# Reshaping a minibinder along the edge of a lipoprotein strand

A methionine sat at the heart of this site on a Rhizobiaceae lipoprotein, on a strand whose backbone was available for pairing. Every structure and outcome here was computed, and none was checked by experiment.

Target: MNRRLALAAGVLAALSVLSACQRETGPDPLQLTGKMFIFNYRLAYATYMITLTKTEPVPDGSTVVATFENPAGGPPLTLDRKLFAKLDKIVLESPDVTCVKKQKPYAVTIEVKGPDGAVLQTLKTAVTSNLDQDIMPAEALVVGPAYDKNPDVFKGGKTPEHFATAACPA

Starting 63-residue minibinder: MEELKGLSIEEKIEFIREKMEVAAEVAEMYPSKSVRIIKPGDGFTAVFVDEDGYKLIIQRQPA

Modelled complex:
Amino acid sequence: MNRRLALAAGVLAALSVLSACQRETGPDPLQLTGKMFIFNYRLAYATYMITLTKTEPVPDGSTVVATFENPAGGPPLTLDRKLFAKLDKIVLESPDVTCVKKQKPYAVTIEVKGPDGAVLQTLKTAVTSNLDQDIMPAEALVVGPAYDKNPDVFKGGKTPEHFATAACPA
Amino acid sequence: MEELKGLSIEEKIEFIREKMEVAAEVAEMYPSKSVRIIKPGDGFTAVFVDEDGYKLIIQRQPA
């Protein structure tokens, strides 16, 4: 009785570990080629940018859905992109983010879907910064399409204040 | 901190293009007065400074 239960528990534990490691499929159609943050000091925000390259053909009408962890908290940020048959490179830029903390990995999940909605690939990665949001100004230093100085920041000879991280998650 | 030195701005943008073409396109649209490339390798940090001293910073990690 106890030997059978111990053997079954050991096998189930081993199968669970193997199943988690072996749930990856064969060759994925997209390969991650780059991941980065872009910090725009004069606009006072950051963005993720992820690049991928096709390594296998994908069906016409396939899409990519990217989900980016929001460093400010709340729901993740989502981007949908069509895959074009003639283009081998895919560029995914997130919506604007704030509250990026250095040395913290921020999660990114990328799903490749066929034209029927079937998931062809799931890629999970993270992007880590060596910079905090607090190196940036509290608000945009420029406004409008000509990037004129923001009068709300510079009126009265004021100098820009740094981003206050008190409202950011710990 | 290792910095890539002895290159013009155009040559530094070409280094970025070899690592990530879209990052070079971002860099070319920014009105840079100077460029620094730090920790050159599979990843890099590029600091673009405009004529007013304001920065665009690209932090690329290897895949």

The binder's third strand paired with target Lys35, Phe37, Phe39 and Tyr41, while its second helix covered target Met36, Met49 and Val91. Each round modified the parent sequence, meaning the best design so far. All changes were to the binder.

## Round 1: Y30T/Q59W

Loop residue Tyr30 rested on target Arg42. Gln59, in the third strand, touched target Phe39 and Leu131 and hydrogen-bonded to Ser129 and the Asn130 backbone. The pair was expected to weaken the complex and was dropped. No reliable pose emerged. Tryptophan may have been too bulky, though neither change was tested alone.

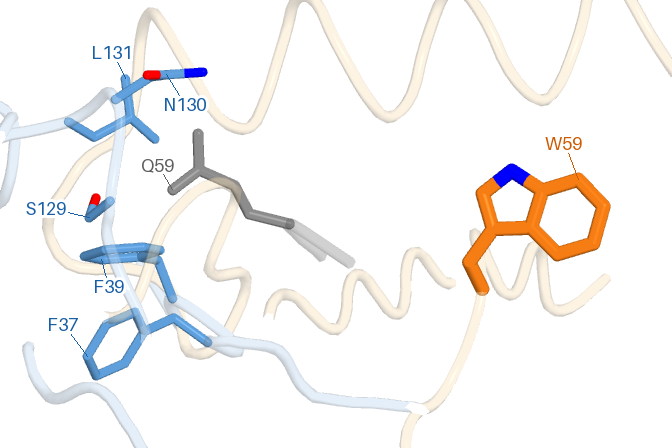
Q59W laid onto the earlier pose, with the old side chain gray, the new one orange, and target Phe37, Phe39, Ser129, Asn130 and Leu131 blue. In every panel, a dashed line is a polar contact in that particular model; the discussion ignores those that don't recur across predictions.

## Round 2: R60Y

Third-strand Arg60 lay against target Met36 and hydrogen-bonded to the Thr33 backbone. Predicted binding improved, and this became the parent sequence. Tyr60 kept the Met36 contact, and binder Gln59 gained a hydrogen bond to the target's Leu131 backbone, although binder Met20 and Ala23 left Met36. An aromatic ring plausibly suited the methionine's sulfur-containing side chain.

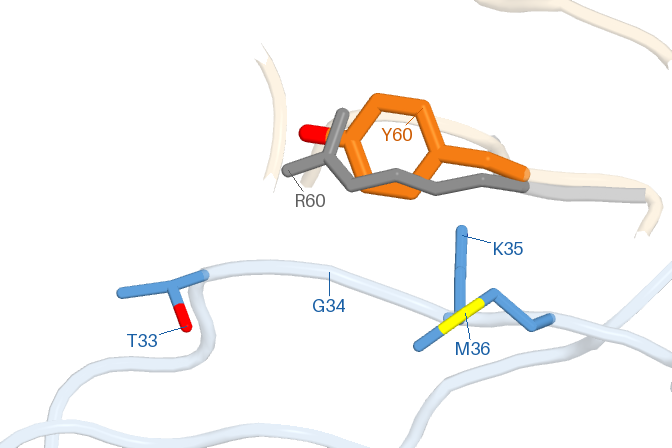
R60Y beside target Thr33, Gly34, Lys35 and Met36.

## Round 3: P31Y/L56I

Loop residue Pro31 grazed target Arg42, and third-strand Leu56 spanned target Ile38 and Asn40. Were the binder to take on both changes, the predicted result would be weaker binding, so neither stayed. Tyr31 found no lasting partner, and Ile56 touched only Asn40. Branching nearer the backbone may have spoiled the fit.

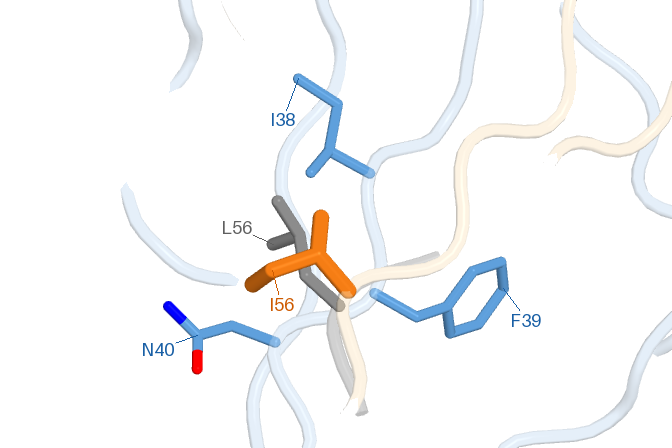
L56I with target Ile38, Phe39 and Asn40.

## Round 4: Q59T

Gln59 hydrogen-bonded to the target loop at Ser129, Asn130 and Leu131. Threonine was expected to weaken the complex and was not kept. It bonded to the target's Phe37 backbone and touched Phe39 and Leu131, but lost the loop hydrogen bonds, probably because it was too short.

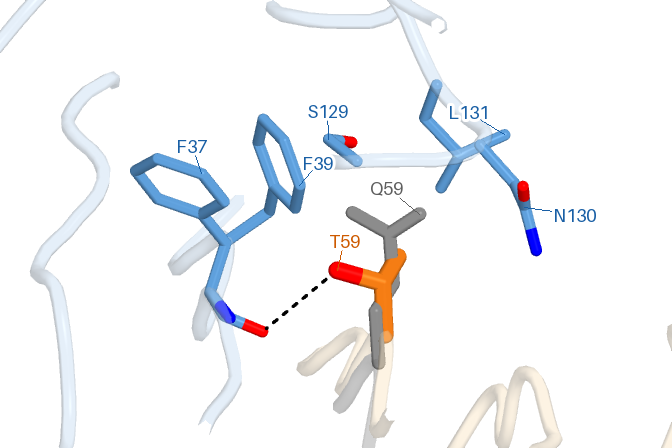
Q59T among target Phe37, Phe39, Ser129, Asn130 and Leu131.

## Round 5: Q59M/Q61Y

Gln59 held that same loop, while nearby Gln61 met target Lys35 and Thr128. Modelled binding deteriorated, and the parent sequence stood. Tyr61 preserved its predecessor's contacts and added a hydrogen bond to target Asn130. Met59 lay against the loop without hydrogen-bonding to it, which may have outweighed that gain.

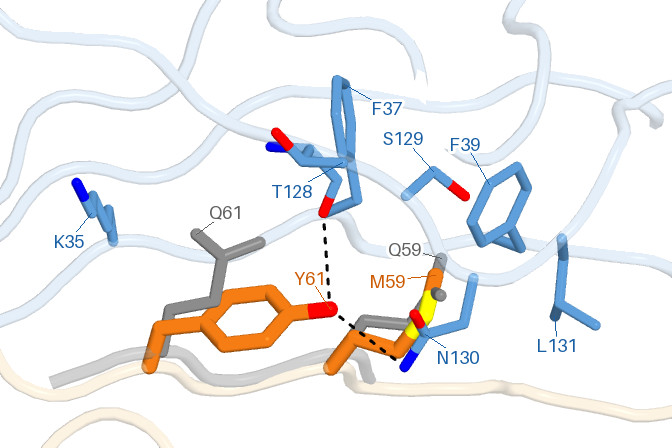
Q59M/Q61Y near target Lys35, Phe39, Thr128, Ser129 and Asn130.

## Round 6: L56R/Y60W

Leu56 bridged target Ile38 and Asn40, and Tyr60 covered target Met36. Taking on these changes meant a predicted loss in binding, so they were discarded. Trp60 still touched Met36, but Arg56 lost Asn40. A charge beside hydrophobic Ile38 was perhaps costly, despite a new salt bridge from binder Asp52 to target Arg42.

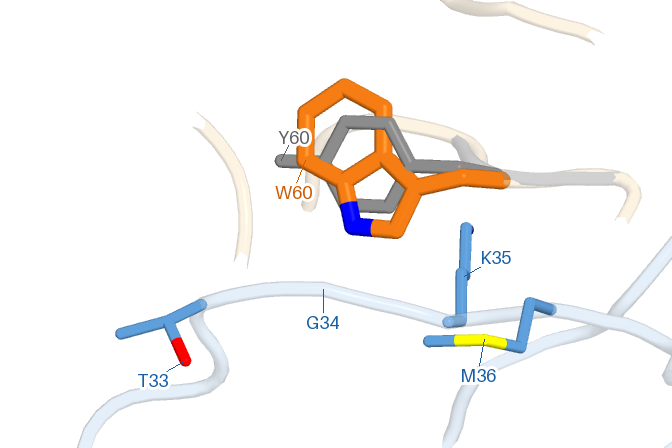
Y60W beside target Thr33, Gly34, Lys35 and Met36.

## Round 7: L56H/Y60L

The same residues, covering target Ile38, Asn40 and Met36, became histidine and leucine. This was expected to weaken the complex greatly and was rejected. The binder could not be placed reliably, leaving no contacts to explain the drop.

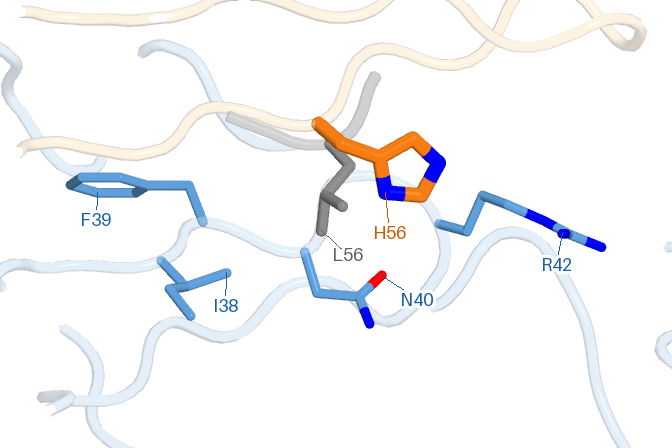
L56H with target Ile38, Phe39, Asn40 and Arg42.

## Round 8: Y30Q/P40Y

In the binder's loops, Tyr30 only brushed target Arg42 and Pro40 had no consistent partner. Computed binding fell far below that of the parent sequence, which was retained. Neither new residue engaged the target, yet the salt bridge to target Lys89 moved from binder Glu21 to Glu18, and binder Ile57 lost target Leu131. Altered loop geometry may have shifted the fold.

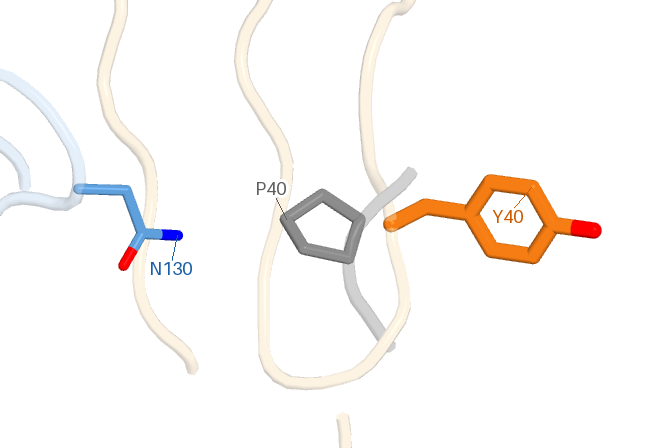
P40Y shown with target Asn130.

## Round 9: I57L

Third-strand Ile57 paired with target Phe39 and leaned on its side chain and on Leu131. With leucine there, the predicted result was poorer binding, so isoleucine stayed. Leu57 kept those contacts and even reached target Ile135, but binder Gln59 lost its bond to the Leu131 backbone. Isoleucine's stronger preference for strands may have mattered more than extra reach.

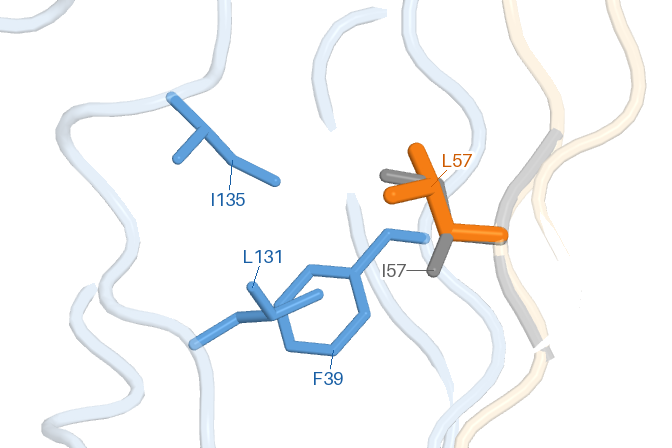
I57L against target Phe39, Leu131 and Ile135.

## Round 10: L56F

Leu56, resting on target Ile38 and Asn40, was now changed alone. Phenylalanine was expected to weaken the complex and was set aside. It touched only Ile38, and binder Gln59 again lost its bond to target Leu131. Hydrophobic bulk was apparently no substitute for shape.

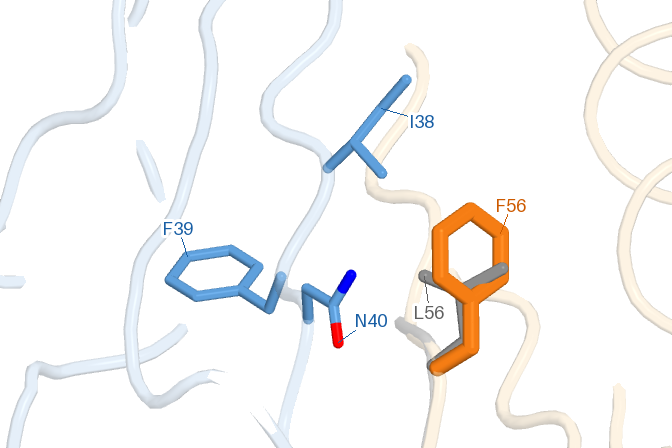
L56F with target Ile38, Phe39 and Asn40.

## Round 11: L56M

Flexible methionine replaced the same leucine over target Ile38 and Asn40. Predicted binding declined, leaving the parent sequence in place. Met56 also missed Asn40, suggesting that leucine's forked tip was what allowed it to meet both neighbours.

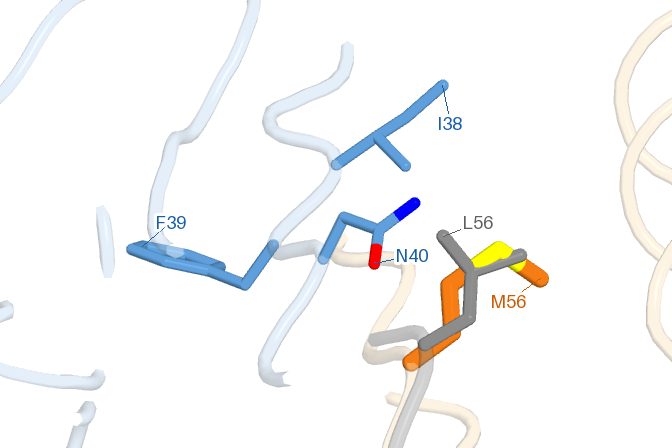
L56M with target Ile38, Phe39 and Asn40.

## Round 12: S32A/Q59E

Loop residue Ser32 made no regular target contact, while Gln59 bonded to the target's Ser129–Leu131 loop. Together the changes gave a large predicted improvement in binding, and both entered the parent sequence. Glu59 kept the hydrogen bonds to Ser129 and the Asn130 backbone and touched target Phe39. Binder Val26 and Ile58 also picked up target Ile38. A carboxylate with glutamine's reach probably accepted those bonds better, though Ala32 may have contributed.

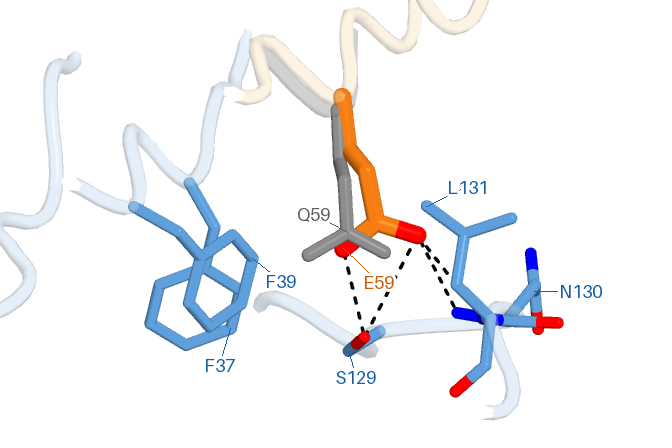
Q59E among target Phe37, Phe39, Ser129, Asn130 and Leu131.

## Round 13: M20D/Q61E

Met20, just before the second helix, touched target Thr51, and Gln61 bonded to the backbones of target Lys35 and Thr128. The pair was expected to strengthen the complex and was carried forward. Asp20 hydrogen-bonded to Thr51, and Glu61 added a salt bridge to Lys35. Either polar match, or both, could have accounted for the gain.

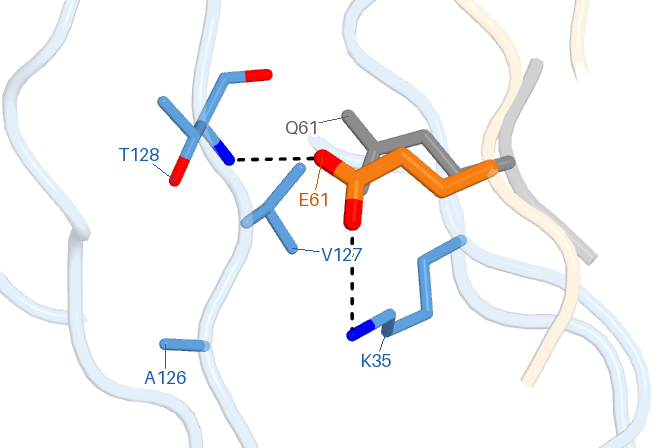
Q61E near target Lys35, Ala126, Val127 and Thr128.

## Round 14: P31V/E59R

Pro31 by now had no stable target contact, and Glu59 held target Ser129 and Asn130. Modelled binding deteriorated sharply, and both changes were dropped. Val31 remained unengaged, while Arg59 touched the loop without hydrogen-bonding to it. A long, positive donor seemed a poor replacement for an acceptor.

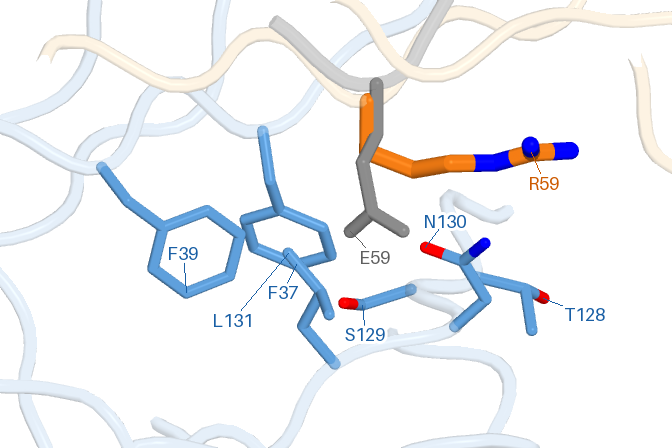
E59R with target Phe37, Phe39, Thr128, Ser129, Asn130 and Leu131.

## Round 15: V26I/G43S

Second-helix Val26 contacted target Ile38 and Met49, whereas loop residue Gly43 had no steady partner. Were the binder to adopt both changes, predicted binding would be about the same, so the parent sequence stayed. Ile26 kept only Met49, and Ser43 did not engage. Losing Ile38 apparently cost little in this combination.

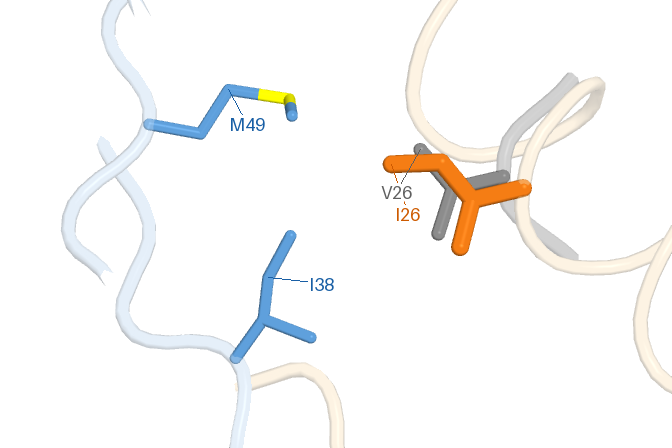
V26I with target Ile38 and Met49.

## Round 16: K12I/V26I

Val26, on target Ile38 and Met49, was changed again, alongside first-helix Lys12, which lacked a lasting target contact. This pair was expected to weaken the complex and was discarded. Ile26 behaved as before and Ile12 found no partner, but binder Glu59 lost its packing against target Asn130. The contrast with the previous round hinted at a cost from K12I, though the contacts did not show why.

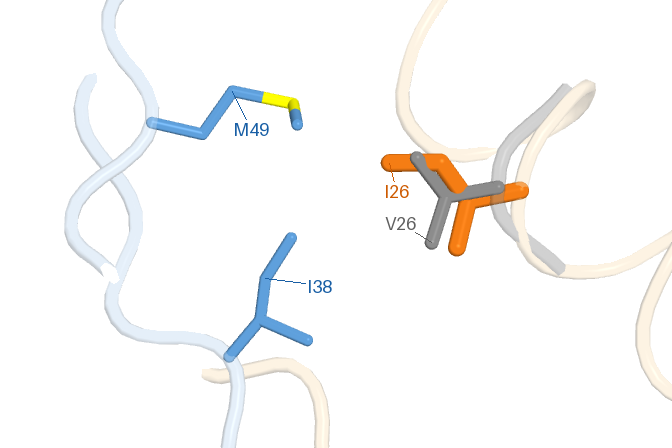
V26I beside target Ile38 and Met49.

## Round 17: I13Y/Y54N

First-helix Ile13 had no consistent target partner, while third-strand Tyr54 lay against target Tyr41, Arg42 and Leu141. Predicted binding held roughly steady, and the parent sequence was kept. Tyr13 stayed unengaged, and Asn54 retained only Arg42. The ring at position 54 may have been dispensable, unless Tyr13 compensated indirectly.

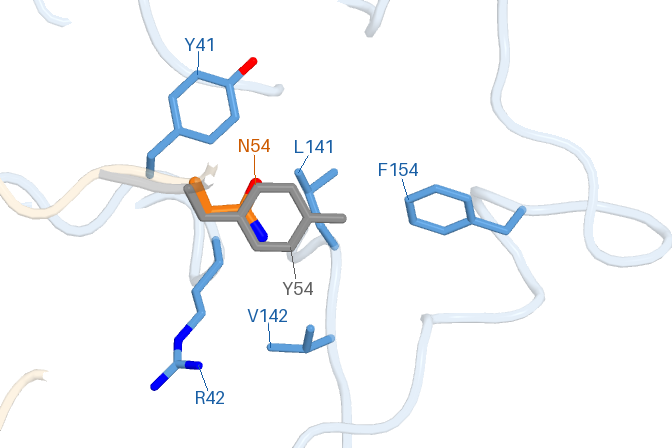
Y54N near target Tyr41, Arg42, Leu141, Val142 and Phe154.

## The final design and the target's preferences

The best design came from round 13 and carried M20D/S32A/Q59E/R60Y/Q61E. It was predicted to bind far better than the start, with a confidently modelled interface.

Final sequence: MEELKGLSIEEKIEFIREKDEVAAEVAEMYPAKSVRIIKPGDGFTAVFVDEDGYKLIIEYEPA

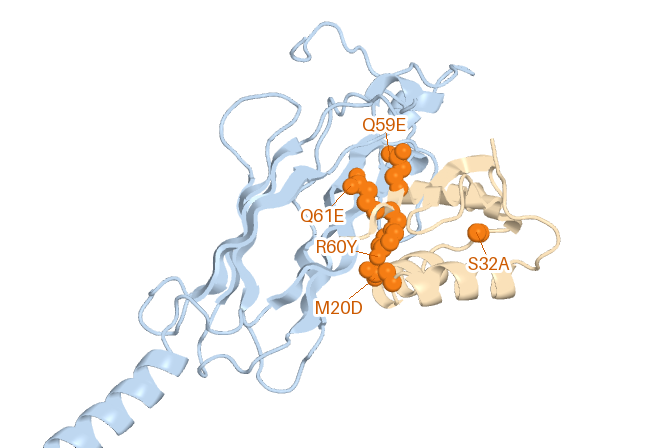
The final complex, with the target pale blue, the binder pale orange and side chains that differ from the start as orange spheres.

The predictions favored a binder strand paired to the target through the backbones of positions 55, 57, 59 and 61. On one face, they preferred isoleucine at 57 against target Leu131, glutamate at 59 accepting hydrogen bonds from target Ser129 and Asn130, and glutamate at 61 beside target Lys35. On the other, they preferred leucine at 56 across target Ile38 and Asn40, and tyrosine at 60 over target Met36. Binder Asp20 and Glu21 added polar links to target Thr51 and Lys89, respectively. The acidic changes all arrived with a partner change, so their individual shares remained uncertain.

The predictions disfavored every replacement tried for binder Leu56, leucine at 57, short, nonpolar or positive side chains at 59, and the loop pair Y30Q/P40Y. Matching shape and hydrogen-bond partners appeared to count for more than adding bulk.